Researcher: The target is a four helix bundle protein from a Gemmatimonadota bacterium: MGDFKGLRAWQEAKSLVVSSHRAIAKLPSHERFRLGDQWRRAAESVALNIAEGASRSGPRQFRRYLDFALGSLHELEAILELVGALEYLPEQELRELRLRRANCARMVYGLFRKMSSSPAASSSHHTRPGSRRGPR

The starting nanobody, numbered sequentially along its chain, is: QVQLQESGGGLVQPGGSLRLSCAASGSTFRIFSMGWYRQPPGKQREWVATIFFDGDPFYADSVKGRFAISRDNAKNTVYLQMNDLKPEDTAVYYCNANTRNGRSWGQGTQVTVSS

Structure prediction before any mutation:
């Protein structure tokens, strides 16, 4: 397993999961297993994709998992808009959830960009400069 | 595929304690959190507690300070220590495990708090 626990993106994603569980418990009972399930799955997917990408892959594979995490963060944005439109939560709590999601998204996107520009992402042999470079 | 086996339920007096266990087997390497839900008589299942892969726990407000969730990674087992039990804690308690592909549930174990 890689050291994903030291990533700010992981810590923010975990915090988003915690906040999500608490907020879902406040939804109307008919939504806890409908919208609440979608919400919980999206939030958990963010954290899982960060952890899985960091632990098993080089920069290219990590980037792919971070893209999945960004997709789940976009789904969460849509869910929070619906929660707001349906007035399921107090405005202050909804505002805090939106901020936490946005912070997580910025950290995941920043990490995604870092993996896209890494020389290791475009090369499988960083310890063999002559072999990768040749006459070029 | 994760399989979950709960144990430890029973009858207890108000103020008493019980410890629930949930052993996970199968594809356990994909579990990033485990937790407990409960279903009181005639009510919908409600969240109780969750523990992340790294050992960080968090709780529903109704049980915070009375319940403690813990994990033994060597045994792939999660525990719920329930103290200061009240009649409203009476429910079927379900263990769950969360993975990328969804949630796995145990069969449930009955906890009854009665004089």
């Amino acid at each position: 397993m890689g050291d994903f626990k030291g990533l700010r993106a992981w810590q923010e994603a975990k915090s988003l999961v915690v906040s999500s569980h608490r907020a879902i418990a406040k939804l109307p009972s008919h939504e806890r297993f409908r919208l609440g399930d979608q919400w919980r799955r999206a939030a958990e997917s963010v954290a899982l994709n960060i952890a899985e990408g960091a632990s098993r892959s080089g920069p290219r594979q990590f980037r792919r998992y971070l893209d999945f995490a960004l997709g789940s963060l976009h789904e969460l944005e849509a869910i929070l808009e619906l929660v707001g439109a349906l007035e399921y939560l107090p405005e202050q709590e909804l505002r805090e959830l939106r901020l936490r999601r946005a912070n997580c998204a910025r950290m995941v996107y920043g990490l995604f960009r870092k993996m896209s520009s890494s020389p290791a992402a475009s090369s499988s042999h960083h310890t063999r400069p002559g072999s990768r470079r040749g006459p070029r | 595929q994760v399989q979950l086996q709960e144990s430890g339920g029973g009858l207890v007096q108000p103020g008493g304690s019980l410890r629930l266990s949930c052993a996970a087997s199968g594809s356990t390497f994909r579990i990033f959190s485990m937790g407990w839900y409960r279903q009181p008589p005639g009510k919908q299942r409600e969240w109780v507690a969750t523990i992340f892969f790294d050992g960080d726990p968090f709780y529903a407000d109704s049980v915070k300070g009375r319940f403690a969730i813990s994990r033994d990674n060597a045994k792939n087992t999660v525990y719920l220590q329930m103290n200061d039990l009240k009649p409203e804690d009476t429910a079927v308690y379900y263990c769950n495990a969360n993975t990328r592909n969804g949630r796995s549930w145990g069969q449930g174990t009955q906890v009854t708090v009665s004089s």

Modeller: All structures and outcomes here are computed predictions, untested by experiment.

Researcher: Is the candidate with tyrosine in place of the binder's Phe58 predicted to bind more strongly than the starting design, our first reference?

Modeller: No, far more weakly. Phe58, in CDR2, rests against the target's Val18 and His21, whereas the tyrosine candidate has no reliably modelled binding position. The added hydroxyl may be hard to accommodate against that partly nonpolar surface.

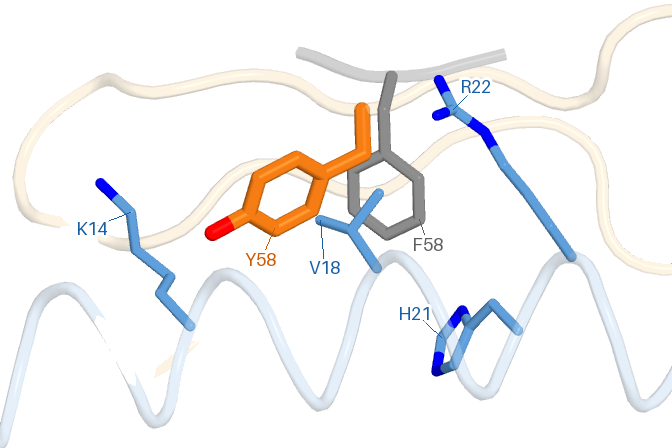
Tyrosine (orange) in place of the binder's Phe58 (gray), with the target's Lys14, Val18, His21 and Arg22 in blue. The close-ups each come from a single predicted structure, whose polar contacts are dashed; a bond that most other predictions lack is treated as absent in the text.

Researcher: Does serine in place of Asp56, also in CDR2, bring about stronger predicted binding?

Modeller: No, predicted binding weakens greatly. Aspartate forms a salt bridge with the target's Lys14. Serine still touches that lysine and hydrogen-bonds to it, but apparently cannot make up for the missing charge. The binder's Phe52 also loses contact with the target's Val18.

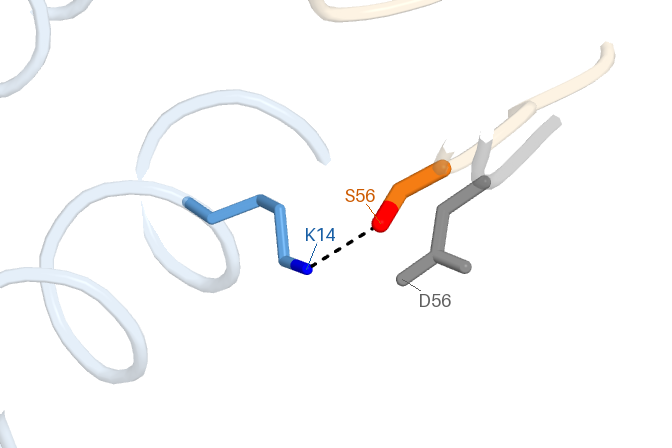
Serine in place of Asp56, with the target's Lys14.

Researcher: Choose one label for alanine in place of Phe58: beneficial, detrimental or neutral.

Modeller: Detrimental, by a large predicted margin. Alanine removes the ring that covers the target's Val18 and His21, and the modelled complex becomes uncertain. A methyl group probably leaves too much of that space empty.

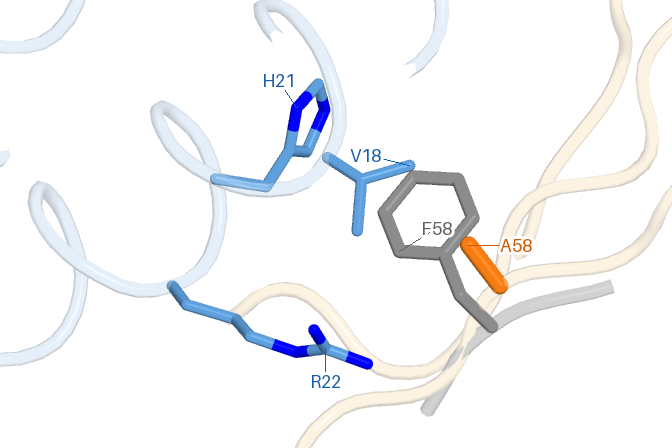
Alanine in place of Phe58, with the target's Val18, His21 and Arg22.

Researcher: Can leucine in place of Phe52, in CDR2, be regarded as beneficial for engaging the target?

Modeller: No, it is predicted to be inconsequential. Phenylalanine spans the target's Lys14, Val17 and Val18, while leucine reaches only Lys14. Elsewhere, the binder's Tyr37 gains contact with the target's Phe33, and its Thr50 hydrogen-bonds to the target's His21, but contacts with the target's Lys5 and Tyr65 disappear. These shifts may cancel out. The reference keeps Phe52.

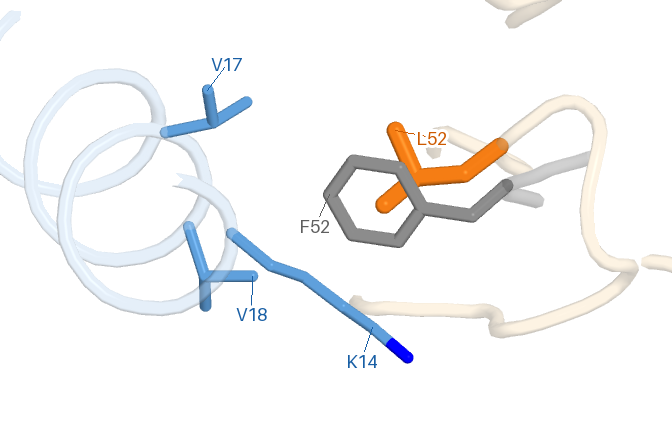
Leucine in place of Phe52, with the target's Lys14, Val17 and Val18.

Researcher: Is serine in place of Gly102, in CDR3, favourable or unfavourable for binding?

Modeller: Favourable in the prediction, so this candidate becomes the reference. Neither residue makes a lasting contact with the target. The binder's Tyr37 now meets the target's Phe33, while its Arg100 leaves the target's Tyr65. Those contacts do not clearly explain the gain, though serine, being less flexible than glycine, might steady the loop.

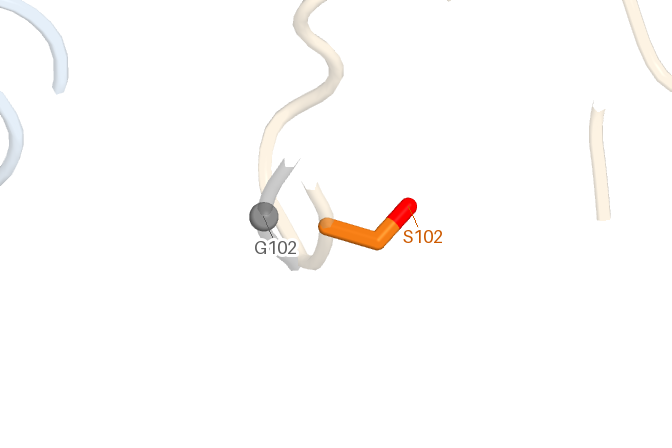
Serine in place of Gly102, with no target residue near enough to draw.

Researcher: Assume tryptophan is introduced in place of Phe58. Is binding predicted to drop?

Modeller: Yes, it is predicted to drop steeply. The fit against the target's Val18 and His21 gives way to a complex with no dependable arrangement. Being aromatic seems insufficient here, and the double ring may be too bulky.

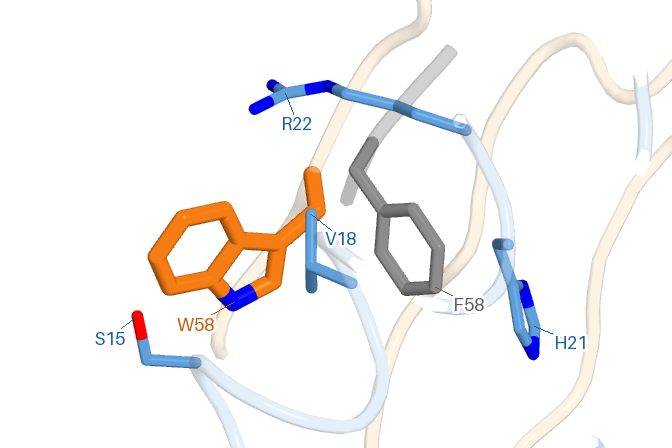
Tryptophan in place of Phe58, with the target's Ser15, Val18, His21 and Arg22.

Researcher: Is the candidate with histidine in place of Arg100, in CDR3, expected to be a stronger binder than the reference?

Modeller: No, it is expected to be much weaker. Arginine lies against the target's Leu48, hydrogen-bonds to its Asn49 and forms a salt bridge with its Glu52. Histidine touches the target's Leu48 and Tyr65 but makes neither polar link, plausibly because it is shorter and mostly uncharged. Other contacts shift too, with the binder's Arg103 trading the target's Asp37 for its Glu44.

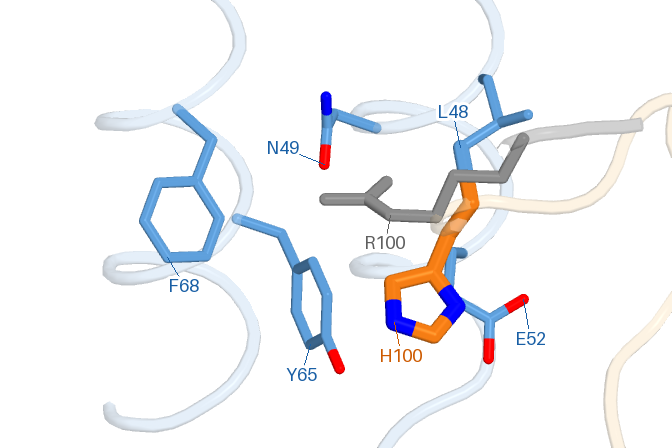
Histidine in place of Arg100, with the target's Leu48, Asn49, Glu52 and Tyr65.

Researcher: With Ser102 now present, does tyrosine in place of Phe58 bring about stronger predicted binding?

Modeller: No, predicted binding again weakens sharply. Where phenylalanine sits on the target's Val18 and His21, tyrosine leaves the binder without a trustworthy placement. Ser102 does not appear to make the hydroxyl any more acceptable.

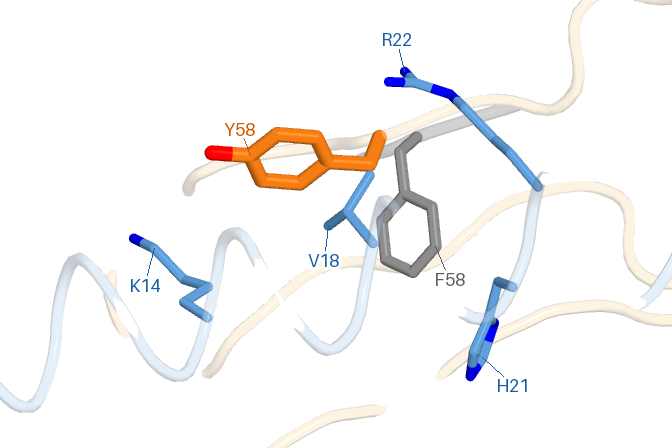
Tyrosine in place of Phe58, with the target's Lys14, Val18, His21 and Arg22.

Researcher: Which label fits tyrosine in place of Arg100: beneficial, detrimental or neutral?

Modeller: Strongly detrimental, as computed. The ring lies against the target's Leu48 and Tyr65, but the links to its Asn49 and Glu52 are gone. Together with the histidine result, this suggests that ring packing cannot substitute for a long, positively charged side chain.

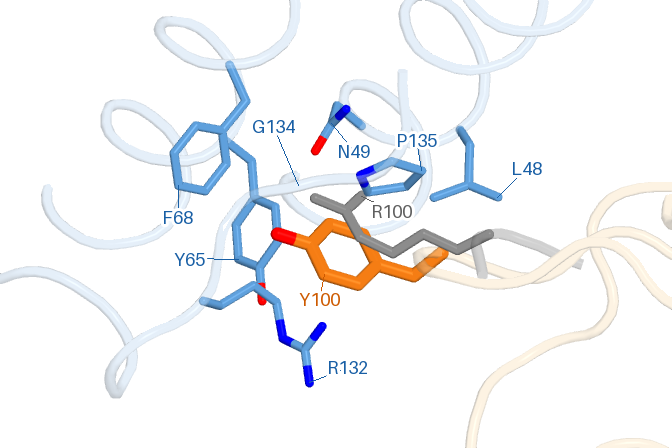
Tyrosine in place of Arg100, with target residues including Leu48, Asn49, Tyr65 and Phe68.

Researcher: Can tyrosine in place of the binder's Phe52 be regarded as beneficial?

Modeller: No, it is predicted to be highly detrimental. Phenylalanine covers the target's Lys14, Val17 and Val18, but with tyrosine no convincing complex emerges. Since leucine is tolerated, the likely problem is extra length or a polar hydroxyl beside the valines.

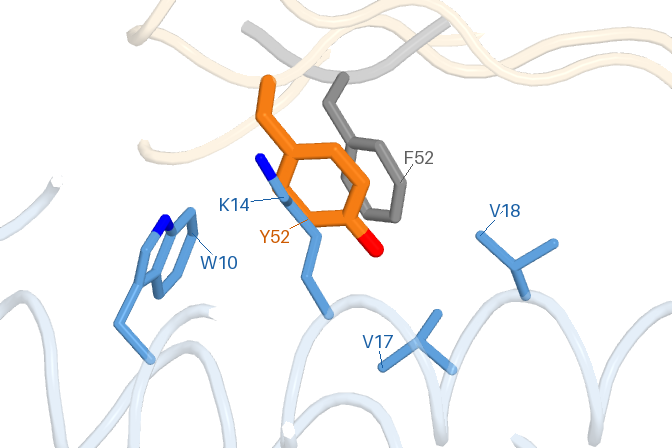
Tyrosine in place of Phe52, with the target's Trp10, Lys14, Val17 and Val18.

Researcher: State whether asparagine in place of Asp54, in CDR2, is favourable or unfavourable for binding.

Modeller: Very unfavourable, according to the prediction. Asp54 forms a salt bridge with the target's Lys14, and with the neutral amide the binder's position becomes uncertain. The two side chains are similar in shape, so this reference seems to depend on the charge.

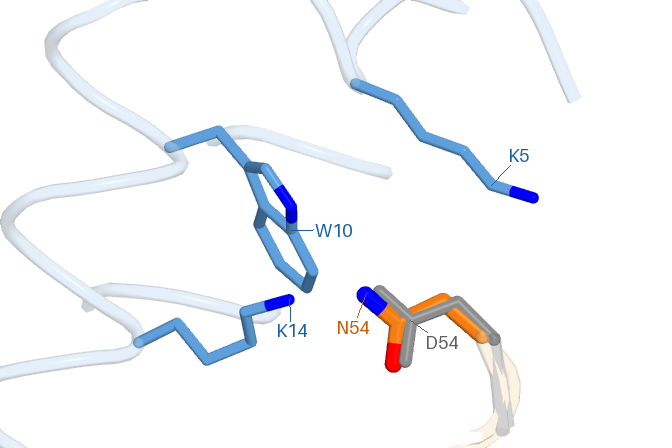
Asparagine in place of Asp54, laid onto the reference's pose, with the target's Lys5, Trp10 and Lys14.

Researcher: Suppose threonine is put in place of Tyr59, in CDR2. Is binding predicted to drop?

Modeller: No, it is predicted to stay level. Tyrosine only grazes the target's Arg22, and threonine's hydrogen bond to that residue involves the backbone, so this side chain probably matters little. The binder's Lys64 also no longer sits near the like charge of Arg22, without evident benefit. Tyr59 stays.

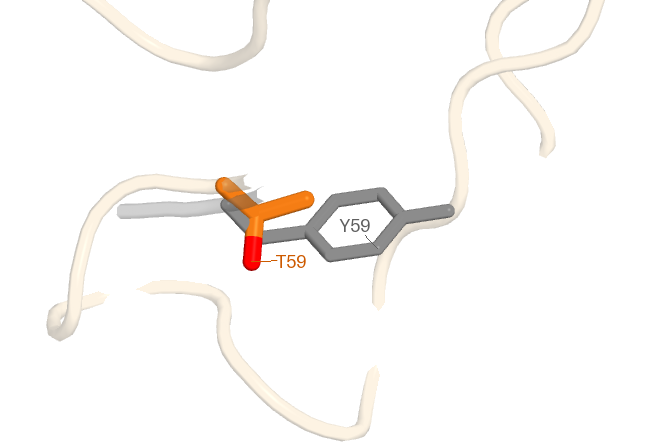
Threonine in place of Tyr59, with no target residue close enough to show.

Researcher: Does asparagine in place of Asp56 make a stronger predicted binder than the reference?

Modeller: No, a far weaker one. The replacement removes a charge that pairs with the target's Lys14, and the complex can no longer be modelled with confidence. Serine and asparagine can both hydrogen-bond yet both fare badly, which points to a need for negative charge here.

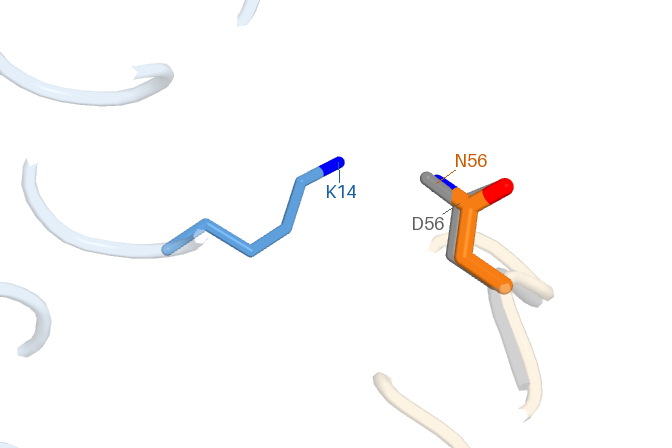
Asparagine in place of Asp56, with the target's Lys14.

Researcher: Does arginine in place of Asn98, in CDR3, bring about stronger binding in the model?

Modeller: Yes, stronger binding is predicted, and Arg98 joins Ser102 in the reference. Asparagine hardly reaches the target's Glu44. Arginine forms a salt bridge with it and lies along the target's Leu48, which the binder's Arg100 releases. The binder's Arg103 also switches from the target's Asp37 to Glu44. Length and positive charge seem well suited to an acidic residue with a nonpolar neighbour.

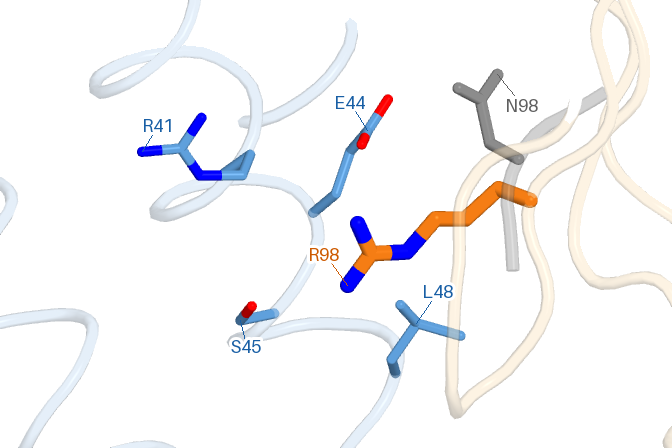
Arginine in place of Asn98, with the target's Arg41, Glu44, Ser45 and Leu48.

Researcher: Choose a label for leucine in place of Ser33, in CDR1: beneficial, detrimental or neutral.

Modeller: Beneficial in the prediction, and it is carried into the reference. Serine has no consistent contact with the target, whereas leucine rests against the target's Glu44. The larger side chain probably fills a gap beside the nonpolar part of that glutamate.

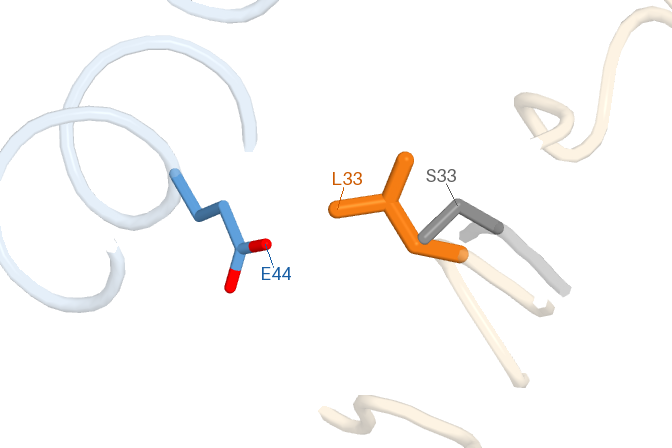
Leucine in place of Ser33, with the target's Glu44.

Researcher: In this reference, can asparagine in place of Asp54 be regarded as beneficial?

Modeller: No, here it is predicted to be inconsequential, and Asp54 stays. The salt bridge to the target's Lys14 goes, and asparagine merely brushes its Lys5 and Trp10. The binder's Phe52 takes over contact with Trp10 from the neighbouring Phe53. The same replacement is very costly before Arg98 and Leu33 are added, so together they may anchor the binder well enough to spare this charge.

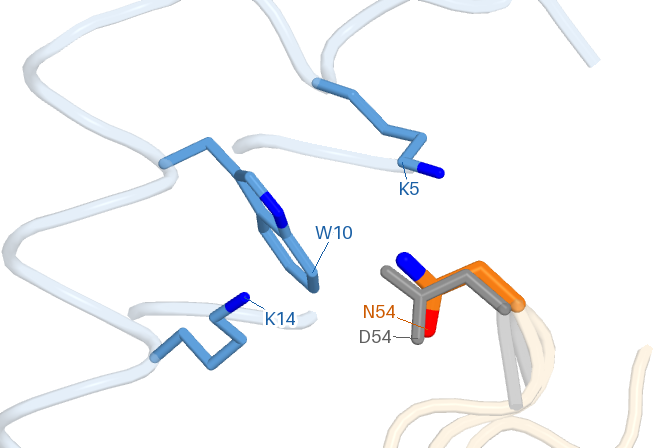
Asparagine in place of Asp54, with the target's Lys5, Trp10 and Lys14.

Researcher: Which design is best overall?

Modeller: The one with serine in place of Gly102, arginine in place of Asn98 and leucine in place of Ser33. It is predicted to be far better than the start, with a confidently modelled interface. Its sequence is: QVQLQESGGGLVQPGGSLRLSCAASGSTFRIFLMGWYRQPPGKQREWVATIFFDGDPFYADSVKGRFAISRDNAKNTVYLQMNDLKPEDTAVYYCNARTRNSRSWGQGTQVTVSS

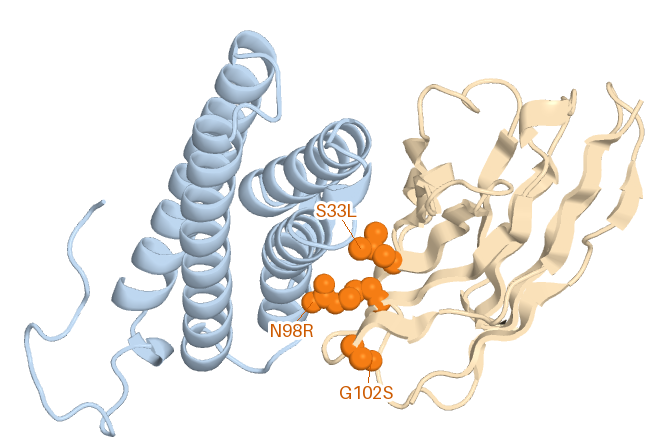
The whole final complex, with the target pale blue, the binder pale orange and the side chains that differ from the start as orange spheres.

Researcher: What does this target want from a binder?

Modeller: The predictions favour closely fitted nonpolar side chains alongside complementary charges. In CDR2, that means phenylalanine at 58 against the target's Val18 and His21, and phenylalanine or leucine at 52. Aspartates at 56 and 54 pair with the target's Lys14, although the charge at 54 appears dispensable once Arg98 and Leu33 are present.

In CDR3, they favour arginines at 98 and 100 for the target's Glu44 and Glu52, and serine over glycine at 102. Leucine at 33 in CDR1 adds packing against the same Glu44. They argue against tyrosine at binder positions 52 or 58, a much smaller or larger side chain at 58, a neutral residue at 56, and a ring in place of Arg100.